The binder, a nanobody, covers a surface of loops and adjoining helix on the DUF4325 domain-containing protein of Streptococcus suis. This surface mixes aliphatic side chains and accessible backbone with polar and acidic groups. All structures and binding effects described here are computed, and none has been measured.

Target sequence: MITIRLNFKKSLIAISGREFGKDVYRNQIRNYLVGNEPVSLEFPDNIEAVASSFPQGLFSEELEKIGYEGVRKKYSVHSNVDGFVENFWESFE

Starting nanobody: DVQLQASGGGSVQAGGSLRLSCVASQNILSLQVMGWYRQVPGSQRERVALILDNTPFFAGSVEGRFTISRDNAKNSIYLQMNNLKPEDSAVYYCRANDDSDYWGQGTQVTVSS

A model of the two together, with the target as the first chain:
């Protein structure tokens, strides 16, 4: 299990954008991956909303490699914000 | 500097409905996210609903009962609160966020059983 604590500007309460998602993957995730080892992504408490374009960008490279079901098996999301995790995965579908 | 004016609070019996309005002093298209928070005395403000790129996000306790919408022509967002419960009683605050964080004054919602 690899745990990655994602970092965002402290003044943000919402994240969106396919290109922003791709940037976060490249800058904060890609270099820590070990084969197909499971990954836990921890979102900071200041992020309260995520538009669907963000996870689509975030997982764009992984979708090409392992598909949707592969991403759902490999990645878990953690947040202390009520409803965040459910919303994150619902917006990805 | 963005100014937010919230209105529409009041007293209603359980099962009733209220509609809150929030008007921004400038074009809301420049605001990344807007929404509603609520607070009871002695507690922290809690998220009720946000709207980001016309997509709503709700706290679990209000999902299915509340809806949020925006009207860009009126620089406004709205919170439609249906099937109100006594636990929905709180001061409701409008929030807008971009690079800065803006809050309106509160509007009291009181739901009696």
């Amino acid at each position: 299990m690899i745990t990655i604590r994602l970092n965002f500007k402290k003044s943000l309460i919402a994240i969106s954008g396919r290109e922003f998602g791709k940037d976060v993957y490249r800058n904060q995730i890609r270099n820590y991956l070990v084969g197909n080892e499971p990954v836990s992504l921890e979102f900071p408490d200041n992020i309260e909303a995520v538009a669907s374009s963000f996870p689509q960008g975030l997982f764009s490279e992984e979708l090409e490699k392992i598909g949707y079901e592969g991403v759902r098996k490999k990645y878990s999301v953690h947040s202390n914000v009520d409803g965040f995790v459910e919303n994150f995965w619902e917006s990805f579908e | 500097d963005v100014q937010l004016q919230a209105s529409g609070g009041g007293s209603v019996q359980a099962g009733g409905s209220l509609r809150l309005s929030c008007v921004a002093s400038q074009n809301i298209l420049s605001l990344q996210v807007m929404g509603w928070y609520r607070q009871v005395p002695g507690s922290q403000r809690e998220r009720v609903a946000l709207i980001l790129d016309n997509t709503p996000f709700f706290a679990g306790s209000v999902e299915g009962r509340f809806t949020i919408s925006r009207d860009n022509a009126k620089n406004s967002i709205y919170l439609q609160m249906n099937n109100l419960k006594p636990e929905d009683s709180a001061v409701y605050y409008c929030r807008a966020n971009d690079d800065s964080d803006y809050w309106g004054q509160g509007t009291q919602v009181t739901v009696s059983s």

Numbering runs sequentially along each chain rather than by an antibody scheme. At the start, binder Val33, Arg95 and Asn97 gather around target Ile13, while binder Tyr37 and Arg95 hold target Glu48 through a hydrogen bond and a salt bridge, respectively. In the binder's CDR2 loop, Leu52 rests on target Ala14 and Ala51, and Phe57 on target Ala49, Val50 and Asn87. Each step makes swaps in the parent sequence, the best nanobody so far, and only improvements are carried forward.

The first step combines Gln32Ser and Val33Met in CDR1 with Asn97Trp in CDR3, and predicted affinity is lower. In the parent, Gln32 only grazes the target, Val33 lies against target Ile13 and Ala14, and Asn97 hydrogen-bonds to the backbone of target Ser11. The variant cannot be placed reliably, so crowding by the larger methionine and tryptophan is only a possible explanation.

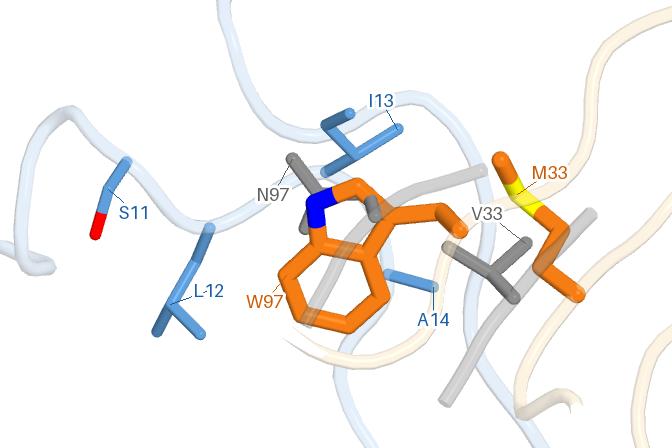
Asn97Trp and Val33Met beside target Ser11, Leu12, Ile13 and Ala14, with old side chains in gray, new ones in orange and target residues in blue. In every panel, a dashed line is a polar contact in that particular model; a bond that most other predictions lack is treated as absent in the text.

Leu50Gly, Arg95Thr and Asn97Gly together are predicted to destabilize the complex. The glycines remove side chains that meet target Glu48, Ser11 and Ile13, and neutral threonine cannot replace the salt bridge from Arg95 to target Glu48. Any of these losses could matter, and the new binding geometry is uncertain.

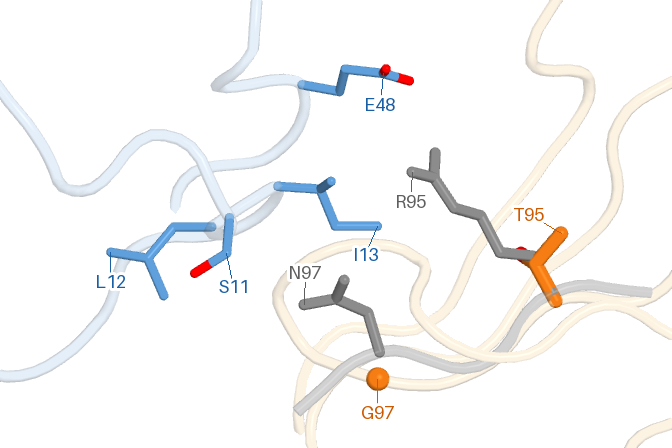
Asn97Gly and Arg95Thr, overlaid on the parent's pose, with target Ser11, Leu12, Ile13 and Glu48.

With Leu52Phe, Phe58Tyr, Asn97Tyr and Asp99Gly, predicted affinity is higher. Phe52 keeps leucine's contacts with target Ala14 and Ala51 and extends to target Ile15, Ser16 and Ala49, suggesting that a broad ring suits this patch of mostly small residues. Tyr97 preserves the contacts of asparagine, Tyr58 brushes the target, and binder Asp53 and Arg47 newly reach target Ala51 and the Glu48 backbone, respectively. Against this, Gly99 gives up a salt bridge to target Lys9, and binder Glu63 approaches the like charge of target Glu90. No swap is isolated, and all four enter the parent sequence.

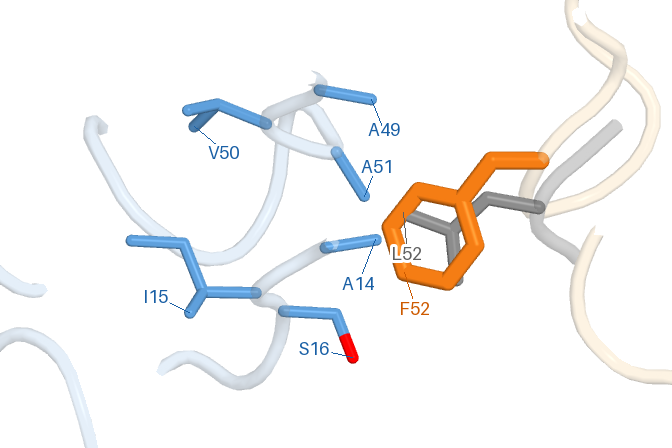
Leu52Phe with target Ala14, Ile15, Ser16, Ala49, Val50 and Ala51.

Ala59Ser, in CDR2, leaves the nanobody less likely to bind, by the model. Alanine here only skims target Asp82, whereas serine sits against it. The hydroxyl may be partly buried without a compensating hydrogen bond, but the contacts do not establish a cause.

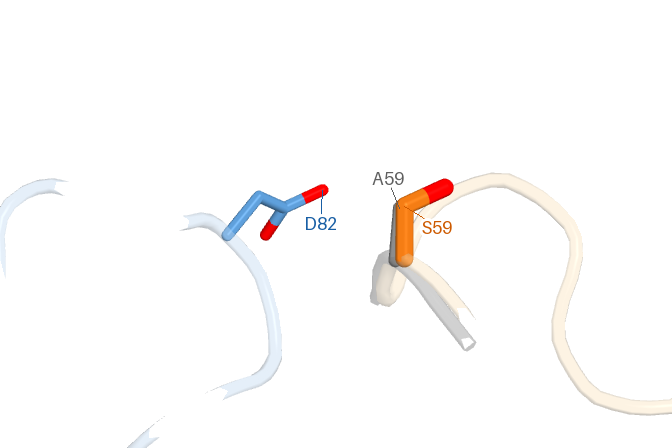
Ala59Ser beside target Asp82.

The next step makes Leu50Phe, Phe57Leu, Ala59Leu and Arg95Lys, and predicted affinity is much lower. The swaps add bulk near target Ala49 and Asp82 and remove the ring lying on target Val50 and Asn87. Lysine keeps the charge that pairs with target Glu48 but lacks arginine's flat, branched tip. With no dependable model of the complex, these effects cannot be separated.

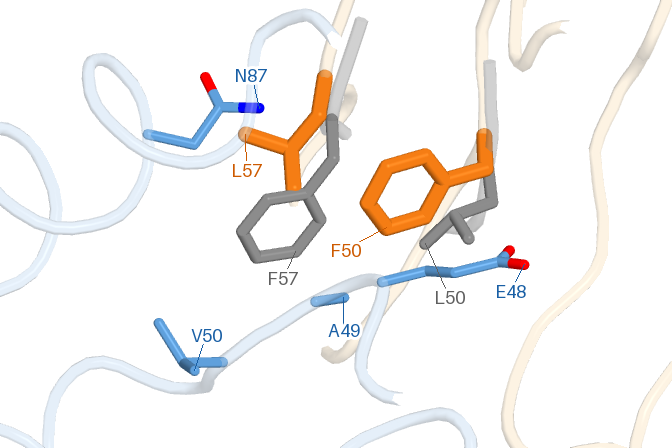
Phe57Leu and Leu50Phe with target Glu48, Ala49, Val50 and Asn87.

Val33Lys, Leu50Pro, Phe52Val and Tyr97Leu are predicted to destabilize the complex greatly, and no clear binding mode emerges. Lysine brings a charge beside the nonpolar target Ile13, valine lacks the reach of Phe52, and a leucine side chain cannot hydrogen-bond to target Ser11. Proline may also distort the start of CDR2.

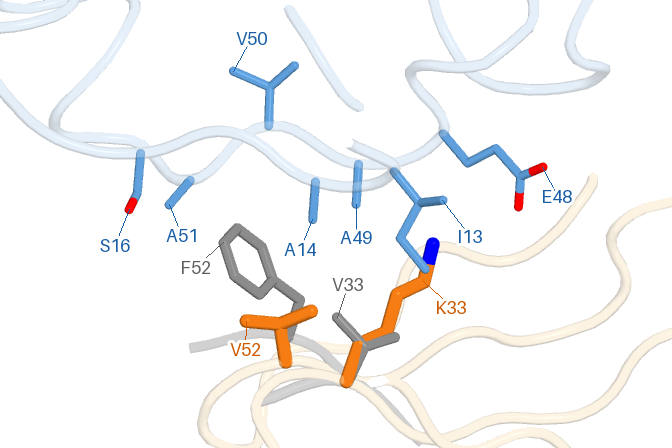
Phe52Val and Val33Lys, overlaid on the parent's pose, near target Ile13, Ala14, Ser16 and Glu48 to Ala51.

After Phe52Leu, Asp53Asn, Phe57Ile and Tyr58Gln, all in CDR2, the design is far less likely to bind, by the model. In the parent, Phe52 and Phe57 together cover target Ala49 to Ala51. Their replacements remain hydrophobic, which hints that ring shape matters, although the other swaps may contribute and the variant's contacts are unresolved.

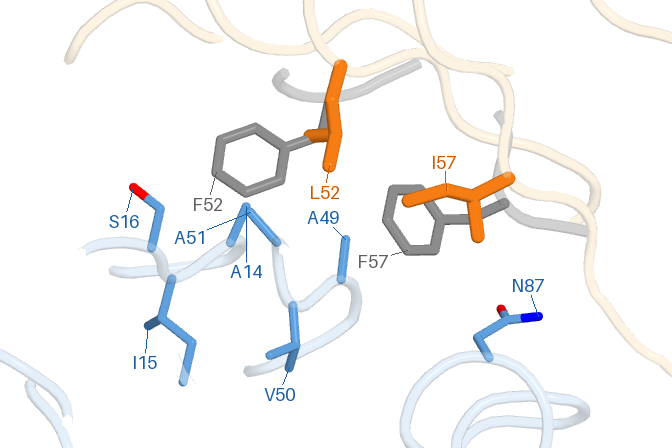
Phe52Leu and Phe57Ile, overlaid on the parent's pose, with target Ala14 to Ser16, Ala49 to Ala51 and Asn87.

Phe57Val alone gives a much lower predicted affinity. This swap isolates the ring that spans target Ala49, Val50 and Asn87, and with valine in its place the nanobody finds no convincing position. A short, branched side chain probably cannot cover the same surface.

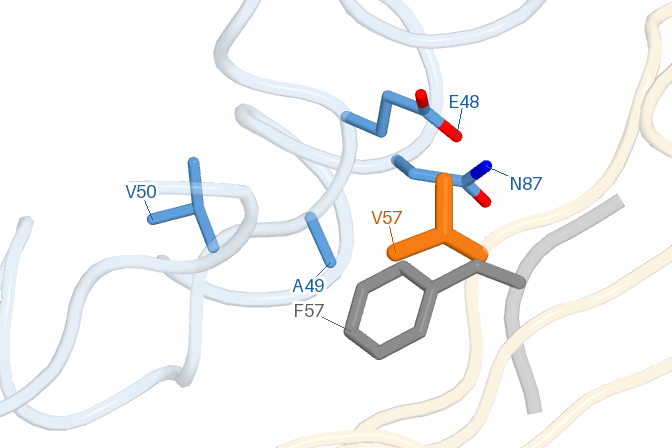
Phe57Val with target Glu48, Ala49, Val50 and Asn87.

Met34Ile, in CDR1, is predicted to stabilize the complex and joins the parent sequence. Neither side chain has a lasting contact with the target, so the interface does not explain the gain. The less flexible isoleucine might steady the nanobody beside its own Val33.

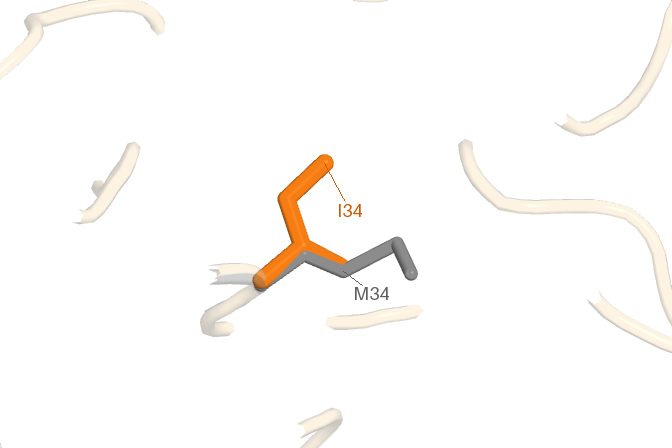
Met34Ile, with no target residue near enough to be drawn.

Predicted affinity is higher with Thr55Glu in CDR2. Threonine makes no persistent contact, but glutamate lies against target Ala51 and Ser52 and hydrogen-bonds to both the backbone and the side chain of that serine. Its length appears to bring a good hydrogen-bond acceptor to the point where the target's loop becomes helix. The swap is kept.

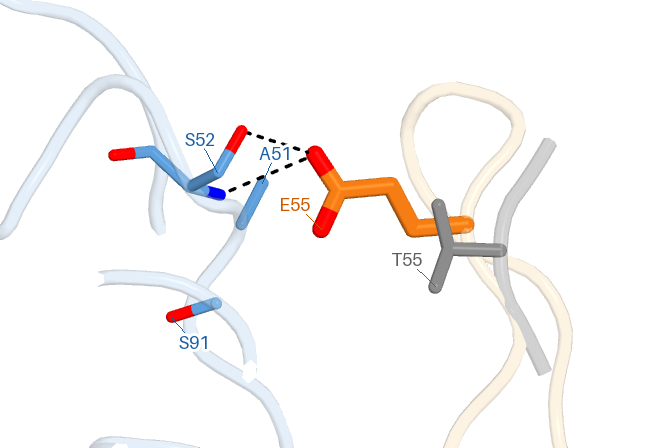
Thr55Glu with target Ala51, Ser52 and Ser91.

Leu29Ser, Ser30Arg and Pro56Ile make the nanobody more likely to bind, by the model, and are carried forward. None of these positions consistently touches the target before or after. A more polar CDR1 or a freer CDR2 backbone might help, but the contacts offer no explanation.

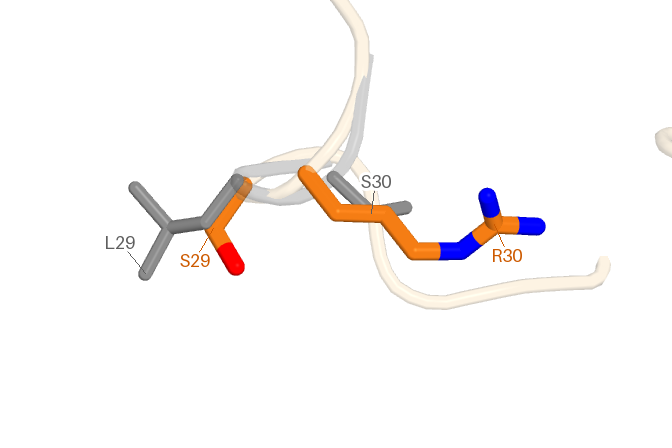
Leu29Ser and Ser30Arg, with no target residue close enough to show.

For Val33Glu, Asp53Glu, Arg95Ser and Tyr97Phe, predicted affinity is far lower. The parent's Val33, Arg95 and Tyr97 all lean on target Ile13, and Asp53 on target Ala51. Adding an acid while removing the positive partner of target Glu48 plausibly harms both packing and charge balance, though no reliable structure confirms this.

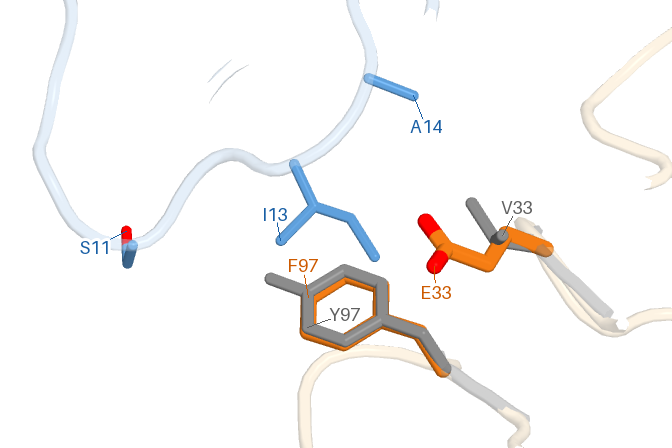
Tyr97Phe and Val33Glu, overlaid on the parent's pose, with target Ser11, Ile13 and Ala14.

Ile28Leu, Leu31Phe, Asn54Gly and Asp101Ser, spread over the three CDRs, are predicted to stabilize the complex and pass into the parent sequence. Old and new residues alike lack stable contacts, so the benefit is presumably indirect. Glycine may ease the turn between binder Asp53 and Glu55, and losing a negative charge may suit a site bearing acidic residues.

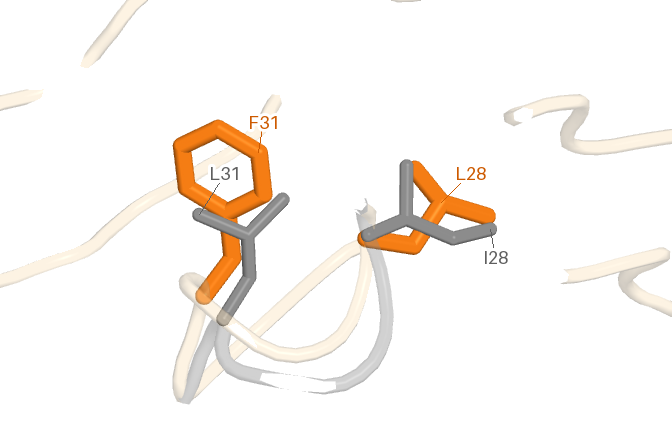
Ile28Leu and Leu31Phe, with no target residue within drawing range.

With Leu50Phe, Phe57Lys and Ala59Ser, the nanobody is much less likely to bind, by the model. Phe50 settles against target Glu48 and Ala49, which leucine only grazes. Lys57 still meets target Asn87 but trades packing on target Ala49 and Val50 for hydrogen bonds to the target's Val50 backbone and Ser91. Ser59 loosens from target Asp82, binder Ser61 loses its backbone hydrogen bond to that residue, and binder Arg47 leaves target Val81. The new contacts apparently do not repay these losses.

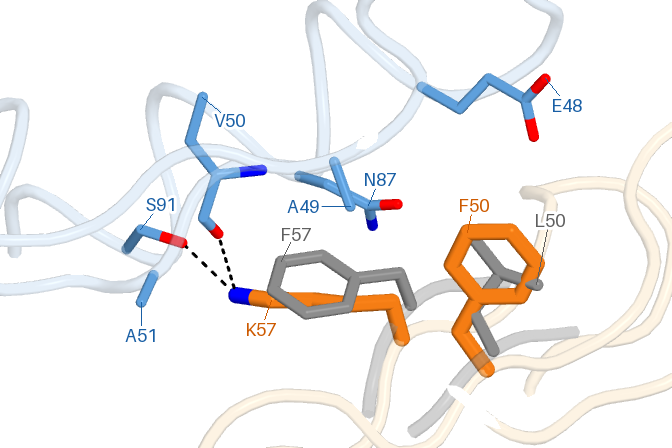
Phe57Lys and Leu50Phe with target Glu48 to Ala51, Asn87 and Ser91.

Tyr58Arg leaves predicted affinity about the same and is not adopted. Tyrosine lightly touches target Asp82, Gly83 and Asn87, whereas Arg58 hydrogen-bonds to target Asn87 through its own backbone, and binder Phe52 regains target Ala49. Neither gain directly involves the new side chain, consistent with a peripheral position.

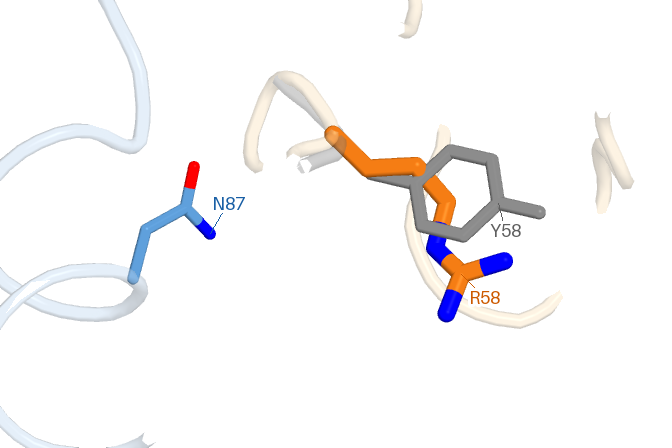
Tyr58Arg beside target Asn87.

A large destabilization of the complex is predicted for Val33Ile, Phe52Asn, Glu55Asp and Tyr58His. Small, polar asparagine replaces the ring covering target Ala14 to Ser16 and Ala51. Aspartate keeps the charge of Glu55 but may be too short to reach target Ser52. Both explanations are tentative because the variant's placement is uncertain.

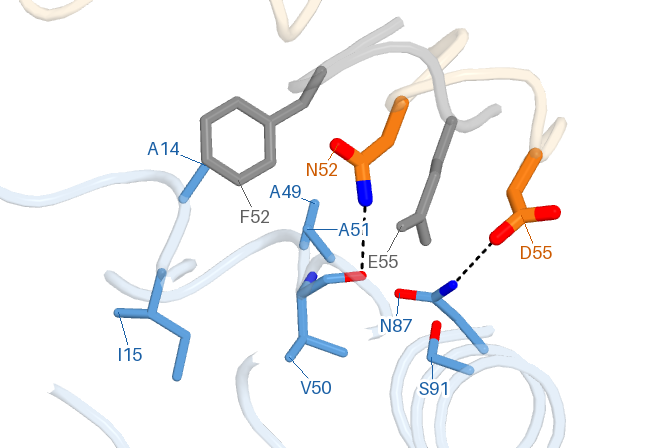
Phe52Asn and Glu55Asp with target Ala14, Ile15, Ala49 to Ala51, Asn87 and Ser91.

Phe52Lys, Phe57Tyr, Tyr58Phe and Tyr97Leu lower predicted affinity sharply and yield no trustworthy arrangement of the chains. Lysine puts a charge on the largely nonpolar patch under Phe52, and leucine replaces the tyrosine that engages target Ser11 and Ile13. Either could be costly, but neither is tested alone.

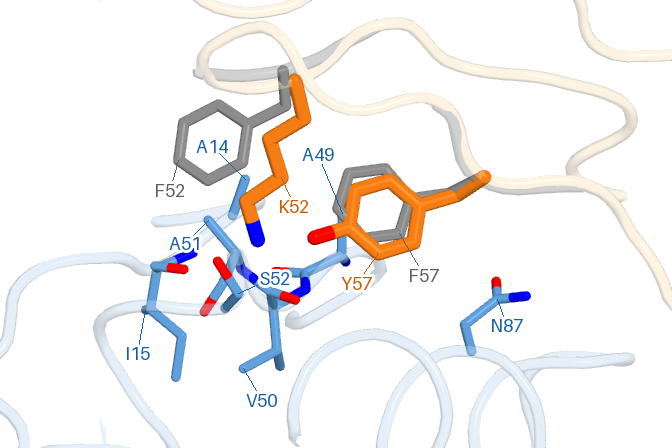
Phe52Lys and Phe57Tyr, overlaid on the parent's pose, with target Ala14, Ile15, Ala49 to Ser52 and Asn87.

Leu28Ile, Ile56Pro, Phe57Tyr and Ser100Gln give a design that is less likely to bind, by the model. Binder positions 28, 56 and 100 still make no lasting contact. Tyr57 retains the ring's packing and adds a hydrogen bond to the backbone of target Val50, and Phe52 regains target Ala49. However, binder Glu55 loses its contact with target Ala51 and its hydrogen bonds to target Ser52, perhaps displaced by the adjacent proline or the new hydroxyl.

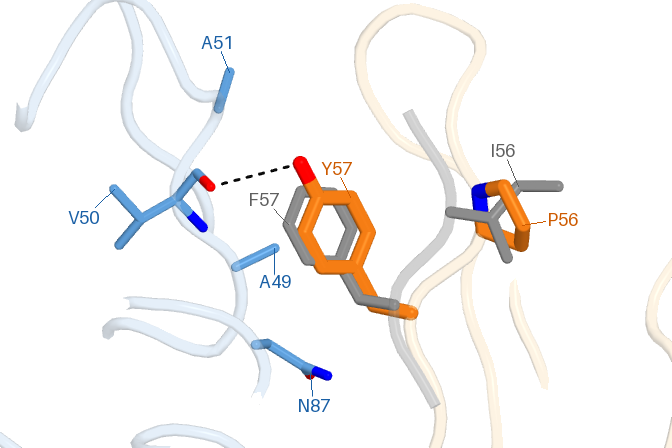
Phe57Tyr and Ile56Pro with target Ala49, Val50, Ala51 and Asn87.

The best design overall is the parent sequence carrying Ile28Leu, Leu29Ser, Ser30Arg, Leu31Phe, Met34Ile, Leu52Phe, Asn54Gly, Thr55Glu, Pro56Ile, Phe58Tyr, Asn97Tyr, Asp99Gly and Asp101Ser. Its predicted affinity is far higher than that of the starting nanobody, and its interface is modelled with confidence.

Final nanobody: DVQLQASGGGSVQAGGSLRLSCVASQNLSRFQVIGWYRQVPGSQRERVALIFDGEIFYAGSVEGRFTISRDNAKNSIYLQMNNLKPEDSAVYYCRAYDGSSYWGQGTQVTVSS

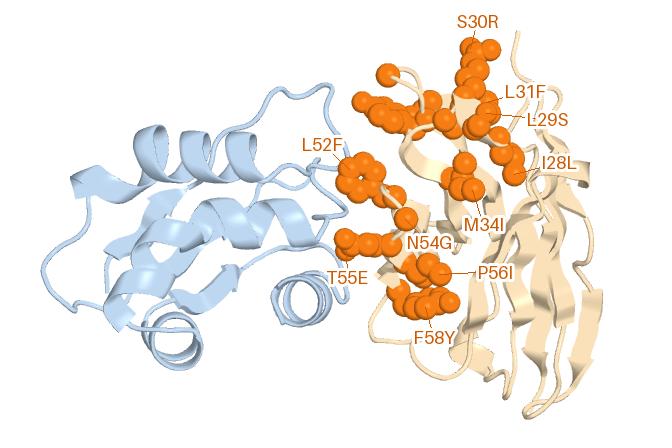
The final complex, with the target in pale blue, the binder in pale orange and side chains that differ from the start as orange spheres.

Against this target, the predictions favor aromatic rings at binder positions 52 and 57, covering target Ala14 to Ser16 and Ala49 to Ala51, and a glutamate at 55 that reaches target Ser52. Single swaps support Phe57 and Glu55, along with Ile34 away from the interface, while the case for Phe52 rests on combined swaps. The favored designs also surround target Ile13 with Val33, Arg95 and Tyr97, meet target Glu48 with the polar groups of Tyr37, Arg47 and Arg95, and keep Ala59 and Ser61 beside target Asp82.

The predictions argue against valine at binder position 57 and serine at 59. With less certainty, they also disfavor small or charged side chains at 52, charge at 33 or 57, replacement of Arg95, and new hydrogen bonds gained at the cost of ring packing or of the hold that Glu55 has on target Ser52.